# Substitutions in a helical minibinder against Smc

Near the end of the target chain sits a leucine that offers the starting binder both a hydrophobic side chain and a backbone hydrogen bond. The target is the chromosome partition protein Smc from Trichococcus, possibly a single domain of it, and the binder is a 64-residue design with two helices.

Target sequence: MEELKARIELLKEQNPIKIQDLERKFGLLKFELQEAKKILERQEIALADVKGEWIKNDSEKNLAVLREEEQNLKIARMNYNAAVEKMDIMKTVVLLLS

Starting binder: MSPPERAEYLEELIDILEEAMEIFDQMIAAERASPDPDPEEIAELRFKRSIVRGKADQLKRRLA

Backbone model:
């Protein structure tokens, strides 16, 4: 991450045209990745909690809550993986521009 | 319901790659306008631009 920031700063000195937009997009992708990771970690905890309740009391209500949290975790993983792919694309672009 | 979310995701990736192509075009123009243009540098920039374009085209096929 810091190496990528350093490369972007060098690109700004050599070619200021459009590098400002690229730097702004990099910042947005970094924020998205950080937020997606936080959400994923929170969903992992939420699933563990509801799984614990389901183990204590195997009811239709607790199973339904468990299934809902499993879907929420699946969505959080998809969003995290998407943010990682966007960052990987950005890394490739910066490498080629270097 | 999943196509809108997938399309937005792919469009964001394509936008990054298209912006990169614009930067390569500007770098090529700057090199051609310099006092001593380096044809190997221009060729390298064109090649790198073609890699980025290939990735963008690949994503556009996923979108369609």
């Amino acid at each position: 991450m810091e190496e990528l920031k350093a490369r972007i700063e060098l690109l700004k000195e050599q070619n200021p045209i459009k590098i400002q937009d690229l730097e702004r997009k990099f910042g947005l992708l970094k924020f998205e990745l950080q937020e997606a990771k936080k959400i994923l970690e929170r969903q992992e905890i939420a699933l563990a909690d509801v799984k614990g309740e389901w183990i204590k009391n195997d009811s239709e209500k607790n199973l339904a809550v468990l299934r809902e949290e499993e879907q929420n975790l699946k969505i959080a993983r998809m969003n995290y993986n998407a943010a990682v792919e966007k960052m990987d694309i950005m890394k490739t672009v910066v490498l080629l521009l270097s | 319901m999943s196509p809108p979310e997938r399309a937005e995701y792919l469009e964001e990736l394509i936008d990054i790659l298209e912006e990169a192509m614009e930067i390569f075009d500007q770098m090529i123009a700057a090199e051609r306008a310099s006092p001593d243009p380096d044809p190997e540098e221009i060729a390298e920039l064109r090649f790198k631009r073609s890699i980025v374009r290939g990735k963008a085209d690949q994503l556009k096929r996923r979108l369609a």

The binder's first helix runs along target residues Lys18 to Lys25 and Ala82 to Leu97, while its second reaches that leucine, Leu96. Each round modifies the template, meaning the best design so far. All structures and binding outcomes here are predicted, and none is measured.

## Round 1: Glu19→Leu

Binder Glu19, in the first helix, lies against the similarly charged target Asp21. Leucine here is predicted to strengthen binding greatly, and the variant becomes the template. Leu19 contacts target Asp21, Leu22 and Lys25, while binder Ile16 gains target Ile89 and binder Gln26 gains target Lys18. The likely benefit is that charge repulsion gives way to nonpolar packing.

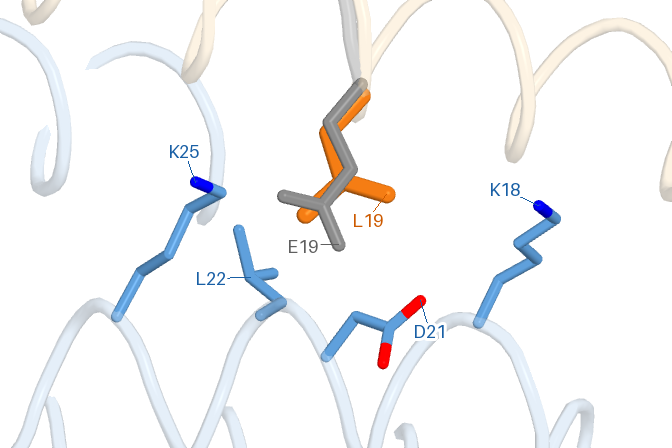
Glu19→Leu, with the old side chain in gray, the new one in orange, and target Lys18, Asp21, Leu22 and Lys25 in blue. Each close-up shows one of several predicted models, with close polar atoms joined by dashes; the description keeps to bonds found in a majority of the models.

## Round 2: Leu19→Asn

Asparagine replaces the leucine that rests on target Asp21, Leu22 and Lys25. The variant scores below the template. Asn19 only grazes Asp21 and Lys25, although binder Asp15 gains a salt bridge to the latter. Since asparagine is also neutral, leucine's hydrophobic surface probably matters beyond the removal of charge.

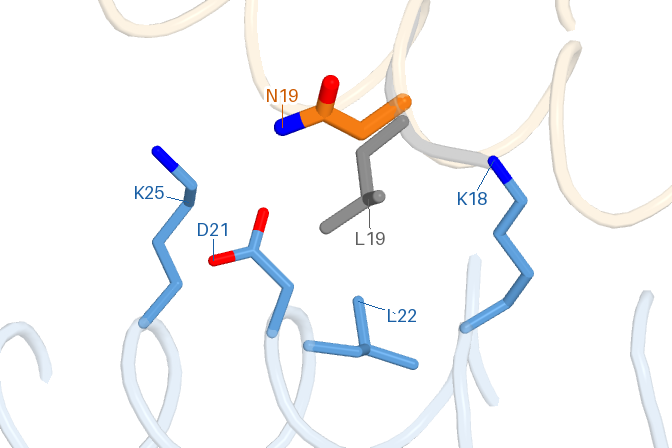
Leu19→Asn beside target Lys18, Asp21, Leu22 and Lys25.

## Round 3: Ile23→Arg

One turn along, binder Ile23 nestles among target Lys18, Ile19, Leu22 and Leu97. With arginine, predicted binding is sharply reduced. Arg23 keeps only Leu97 from that group and reaches target Asn15, while binder Leu19 loses target Lys25. A long, charged side chain appears ill suited to this largely hydrophobic patch.

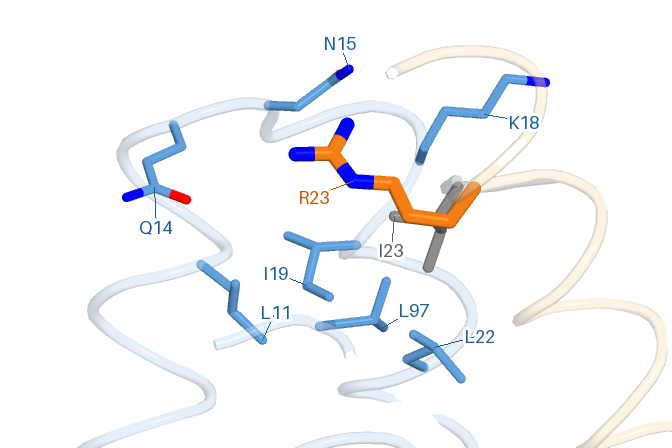
Ile23→Arg among target residues including Asn15, Lys18, Ile19, Leu22 and Leu97.

## Round 4: Asp15→Tyr and Glu22→Tyr

In the first helix, Asp15 brushes target Lys25 and Glu22 forms a salt bridge with target Lys18. Changing both to tyrosine is predicted to be very damaging. Tyr15 lies on Lys25 and hydrogen-bonds to target Asp21, and Tyr22 rests on Lys18. The salt bridge disappears, and binder Ile16, Leu19 and Gln26 lose packing. The rings may disturb the fit of the helix, but neither can be blamed individually.

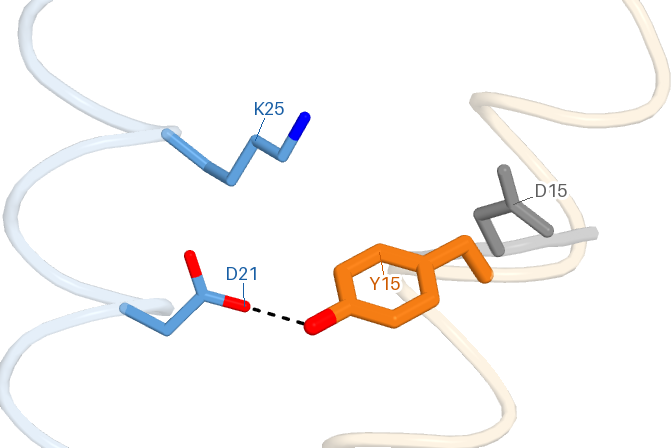
Asp15→Tyr beside target Asp21 and Lys25.

## Round 5: Leu13→Glu

Binder Leu13 sits in the first helix against target Glu85, Lys86 and Ile89. Glutamate scores above the template and is carried forward. It touches the same residues, despite sharing a charge with Glu85. Binder Pro3 now meets target Ile75, and binder Pro4 meets target Met78 and Asn79, while binder Tyr9 loses its hydrogen bond to Glu85 and binder Ile23 leaves target Leu22. The added N-terminal packing may help, but the local contacts do not explain the gain.

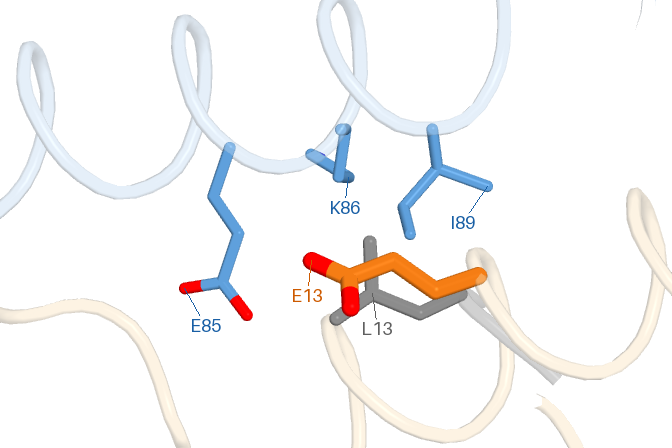
Leu13→Glu against target Glu85, Lys86 and Ile89.

## Round 6: Lys48→Leu and Ile51→Phe

Both of these second-helix residues lean on target Leu96, and Lys48 also hydrogen-bonds to its backbone. The paired substitution is predicted to weaken binding severely, and the binder can no longer be placed reliably. Leucine's side chain cannot donate that hydrogen bond and phenylalanine may be too bulky, though this round cannot separate the two.

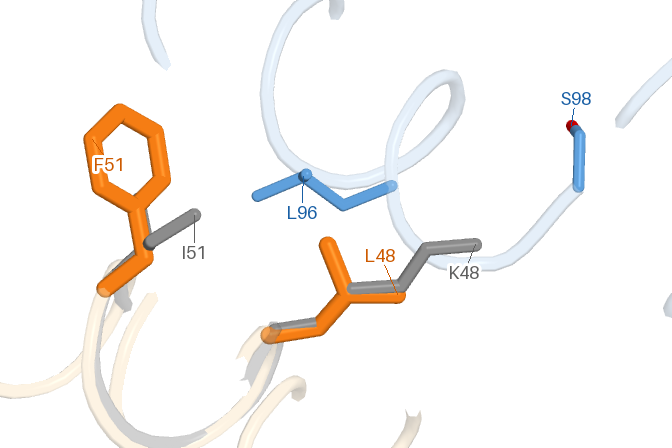
Lys48→Leu and Ile51→Phe, laid onto the template's pose, near target Leu96 and Ser98.

## Round 7: Glu12→Lys and Leu19→Tyr

Binder Glu12, in the first helix, forms a salt bridge with target Lys86 close to target Glu32. Binder Leu19 touches target Lys18, Asp21, Leu22 and Lys25. This variant scores far below the template, with no dependable bound arrangement. Lys12 might repel Lys86, or Tyr19 might crowd its neighbours, and either or both could be responsible.

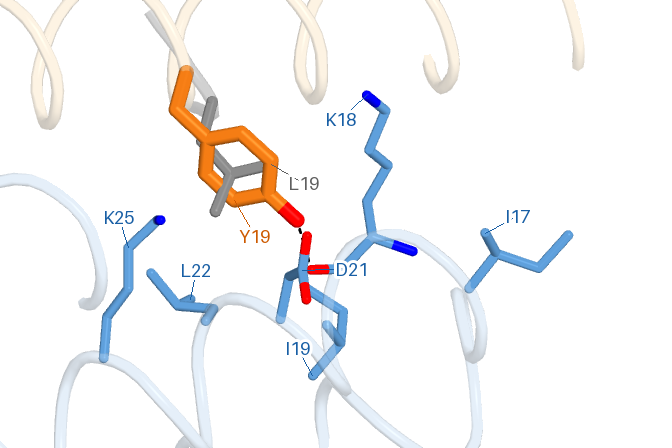
Leu19→Tyr with target residues including Lys18, Asp21, Leu22 and Lys25.

## Round 8: Glu12→Gln

Glutamine keeps the shape of binder Glu12 but removes its charge near target Lys86 and Glu32. The substitution is predicted to be tolerated, and the template stays as it is. Gln12 packs against Lys86 and hydrogen-bonds to it. Elsewhere, binder Met27 gains target Leu11 and binder Ile16 loses target Val93. Relief from repulsion by Glu32 may offset the lost salt bridge.

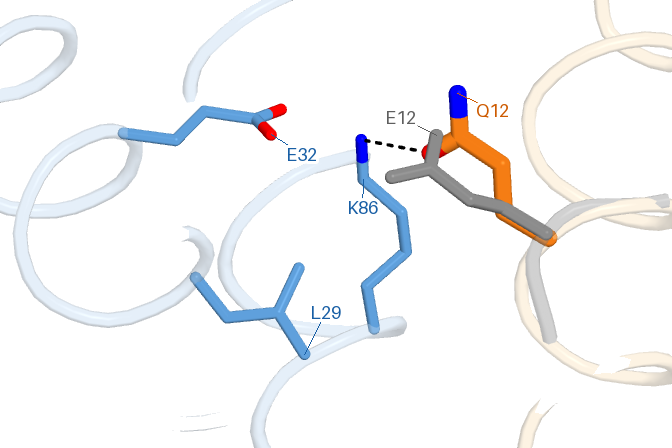
Glu12→Gln near target Leu29, Glu32 and Lys86.

## Round 9: Glu22→Asp

Binder Glu22 lies along target Lys18 and pairs with its charge. Shortening it to aspartate leaves predicted binding essentially unchanged, so glutamate stays. Asp22 still touches Lys18 but makes no salt bridge, which suggests that this bridge contributes little.

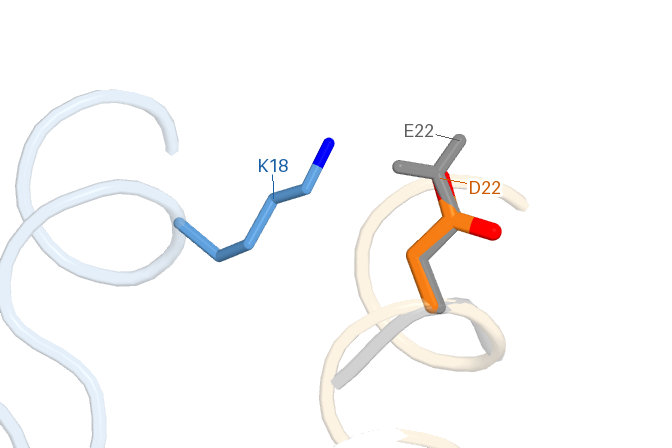
Glu22→Asp beside target Lys18.

## Round 10: Lys48→Trp

Tryptophan replaces the binder lysine that engages both the side chain and the backbone of target Leu96. Predicted binding falls steeply, and the model finds no convincing placement. This single substitution shows that position 48 is sensitive in itself, perhaps through the missing lysine hydrogen bond, the bulk of the ring, or both.

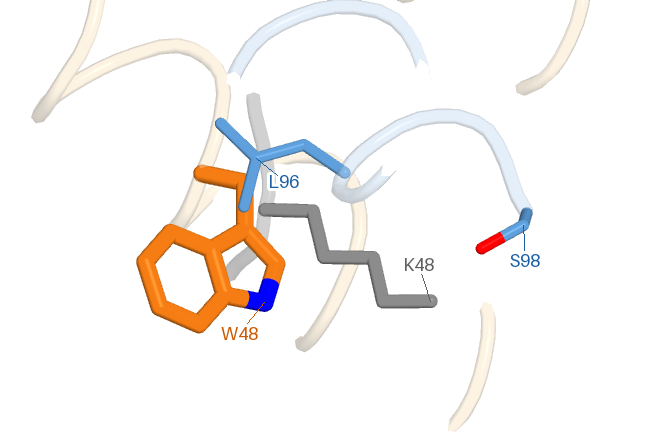
Lys48→Trp near target Leu96 and Ser98.

## Round 11: Ala20→Phe

The methyl group of binder Ala20, in the first helix, meets target Val93. Phenylalanine is predicted to be highly damaging, leaving the binder's position uncertain. The helices probably approach too closely here to accommodate a ring.

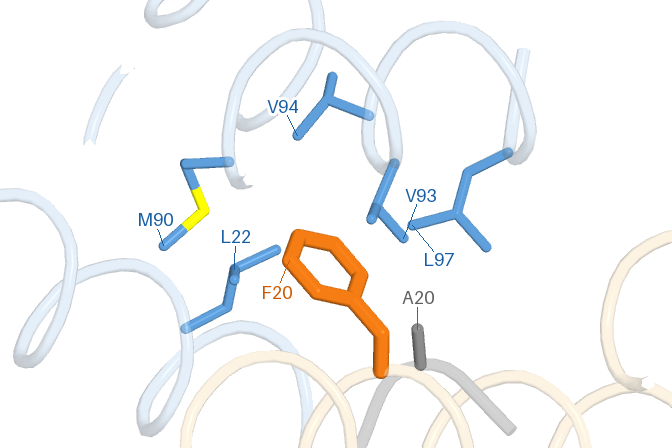
Ala20→Phe among target Leu22, Met90, Val93, Val94 and Leu97.

## Round 12: Tyr9→Val and Phe24→Leu

Toward opposite ends of the first helix, Tyr9 contacts target Ala82 and Lys86, and Phe24 contacts target Leu96 and Leu97. Together the substitutions are predicted to be advantageous, and both enter the template. Val9 keeps Lys86 and Leu24 keeps Leu97. Binder Ile23 regains target Leu22, binder Val52 reaches target Leu96, and the salt bridge to target Glu85 passes from binder Arg62 to Arg6. Smaller side chains may let the helices settle better, although neither substitution earns the credit alone.

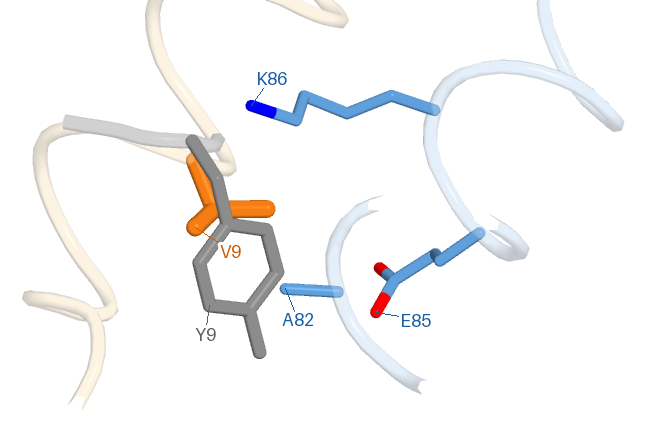
Tyr9→Val beside target Ala82, Glu85 and Lys86.

## Round 13: Ala20→Tyr

Binder Ala20, still facing target Val93, becomes tyrosine. The variant scores far below the template. Tyr20 touches target Val93, Leu96 and Leu97 and hydrogen-bonds to the backbone of both leucines. However, binder Ile16 loses Val93, and binder Ile23 and Leu24 lose Leu97. As with phenylalanine, bulk is the likely problem, with the ring making its contacts at its neighbours' expense.

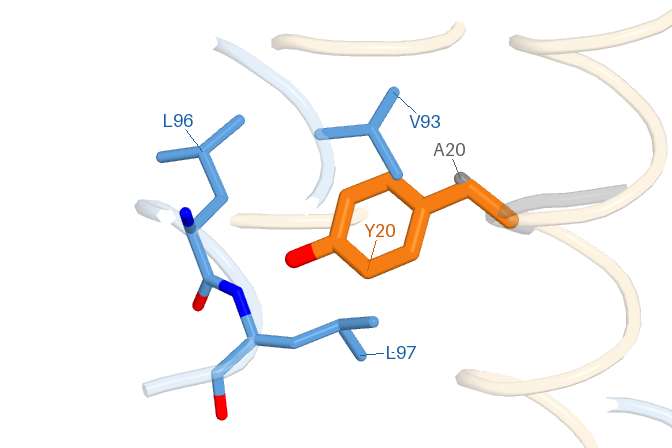
Ala20→Tyr against target Val93, Leu96 and Leu97.

## Round 14: Glu13→His and Lys48→Val

Binder Glu13 rests on target Glu85, Lys86 and Ile89, while binder Lys48 holds target Leu96. Replacing both is predicted to weaken binding greatly, and no trustworthy complex emerges. Every variant lacking Lys48 behaves this way, which points toward that loss, though histidine may contribute.

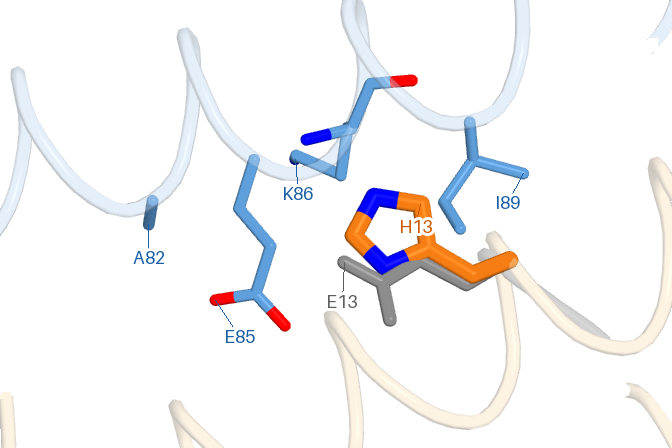
Glu13→His, laid onto the template's pose, near target Ala82, Glu85, Lys86 and Ile89.

## Round 15: Glu13→Met and Asp36→Ser

Binder Glu13 faces target Glu85, Lys86 and Ile89, whereas Asp36, in the binder's loop, has no lasting target contact. Predicted binding is about the same, and neither substitution is kept. Met13 preserves the packing, Ser36 likewise has no steady partner, and binder Val9 gains target Ala82. A negative charge at position 13 therefore seems dispensable.

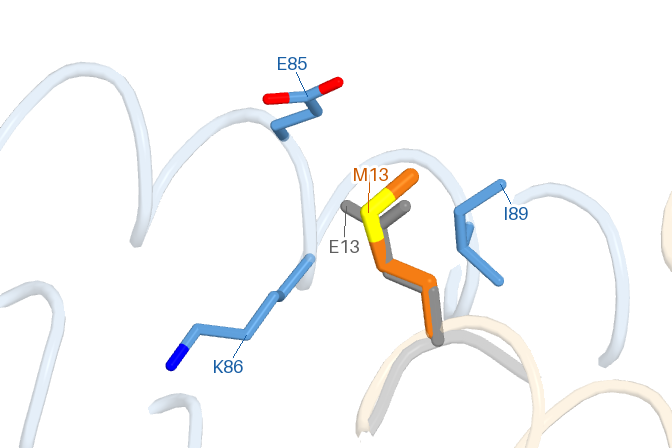
Glu13→Met against target Glu85, Lys86 and Ile89.

## Round 16: Glu13→Leu and Leu17→Ser

Binder Glu13, beside target Glu85, Lys86 and Ile89, reverts to leucine, and Leu17, which also touches Ile89 from the first helix, becomes serine. Predicted binding is reduced. Leu13 keeps the same partners, but Ser17 scarcely reaches Ile89. Binder Ile16 loses target Val93, binder Val52 loses target Leu96, and the Glu85 salt bridge returns to binder Arg62. Poorer cover of Ile89 is a plausible cause, but the reversion also undoes an earlier favorable substitution.

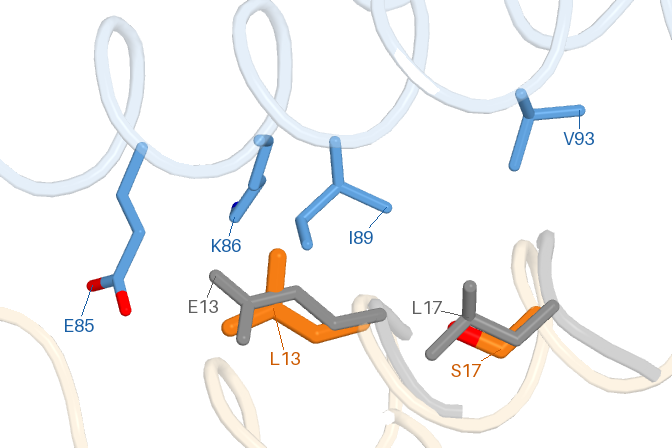
Glu13→Leu and Leu17→Ser near target Glu85, Lys86, Ile89 and Val93.

## The final design: Tyr9→Val, Leu13→Glu, Glu19→Leu and Phe24→Leu

The template from round 12 is the best overall. It scores far above the starting binder, and its interface is predicted with confidence.

Final binder: MSPPERAEVLEEEIDILELAMEILDQMIAAERASPDPDPEEIAELRFKRSIVRGKADQLKRRLA

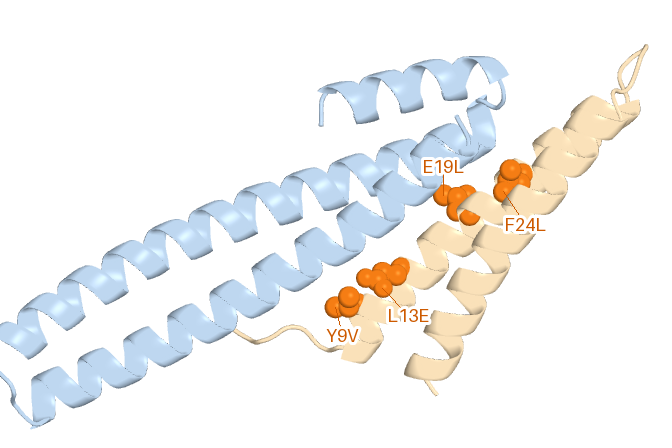
The whole final complex, with the target in pale blue, the binder in pale orange, and side chains that differ from the start as orange spheres.

## What this target wants

The predictions favor an aliphatic stripe along the binder's first helix. Binder Ile16 and Leu17 together cover target Ile89, Met90 and Val93, while binder Leu19, Ile23 and Leu24 cover the surface around target Leu22 and Leu97. Leucine suits position 19 better than glutamate or asparagine, and position 20 fares best as a small alanine. On the second helix, the predictions favor keeping Lys48 for the backbone of target Leu96, with binder Ile51 and Val52 packed alongside.

The edges allow more choice. Binder position 12 accepts glutamate or glutamine, and position 22 accepts either acid. Position 13 prefers glutamate to leucine and appears to tolerate methionine. Valine at 9 and leucine at 24 are favored as a pair over the original aromatics.

The predictions argue against arginine at binder position 23, a ring at 20 and replacement of Lys48. Every variant that adds an aromatic side chain scores far below its template, although several also carry a second substitution. Modest side chains that preserve their neighbours' packing appear to suit this surface best.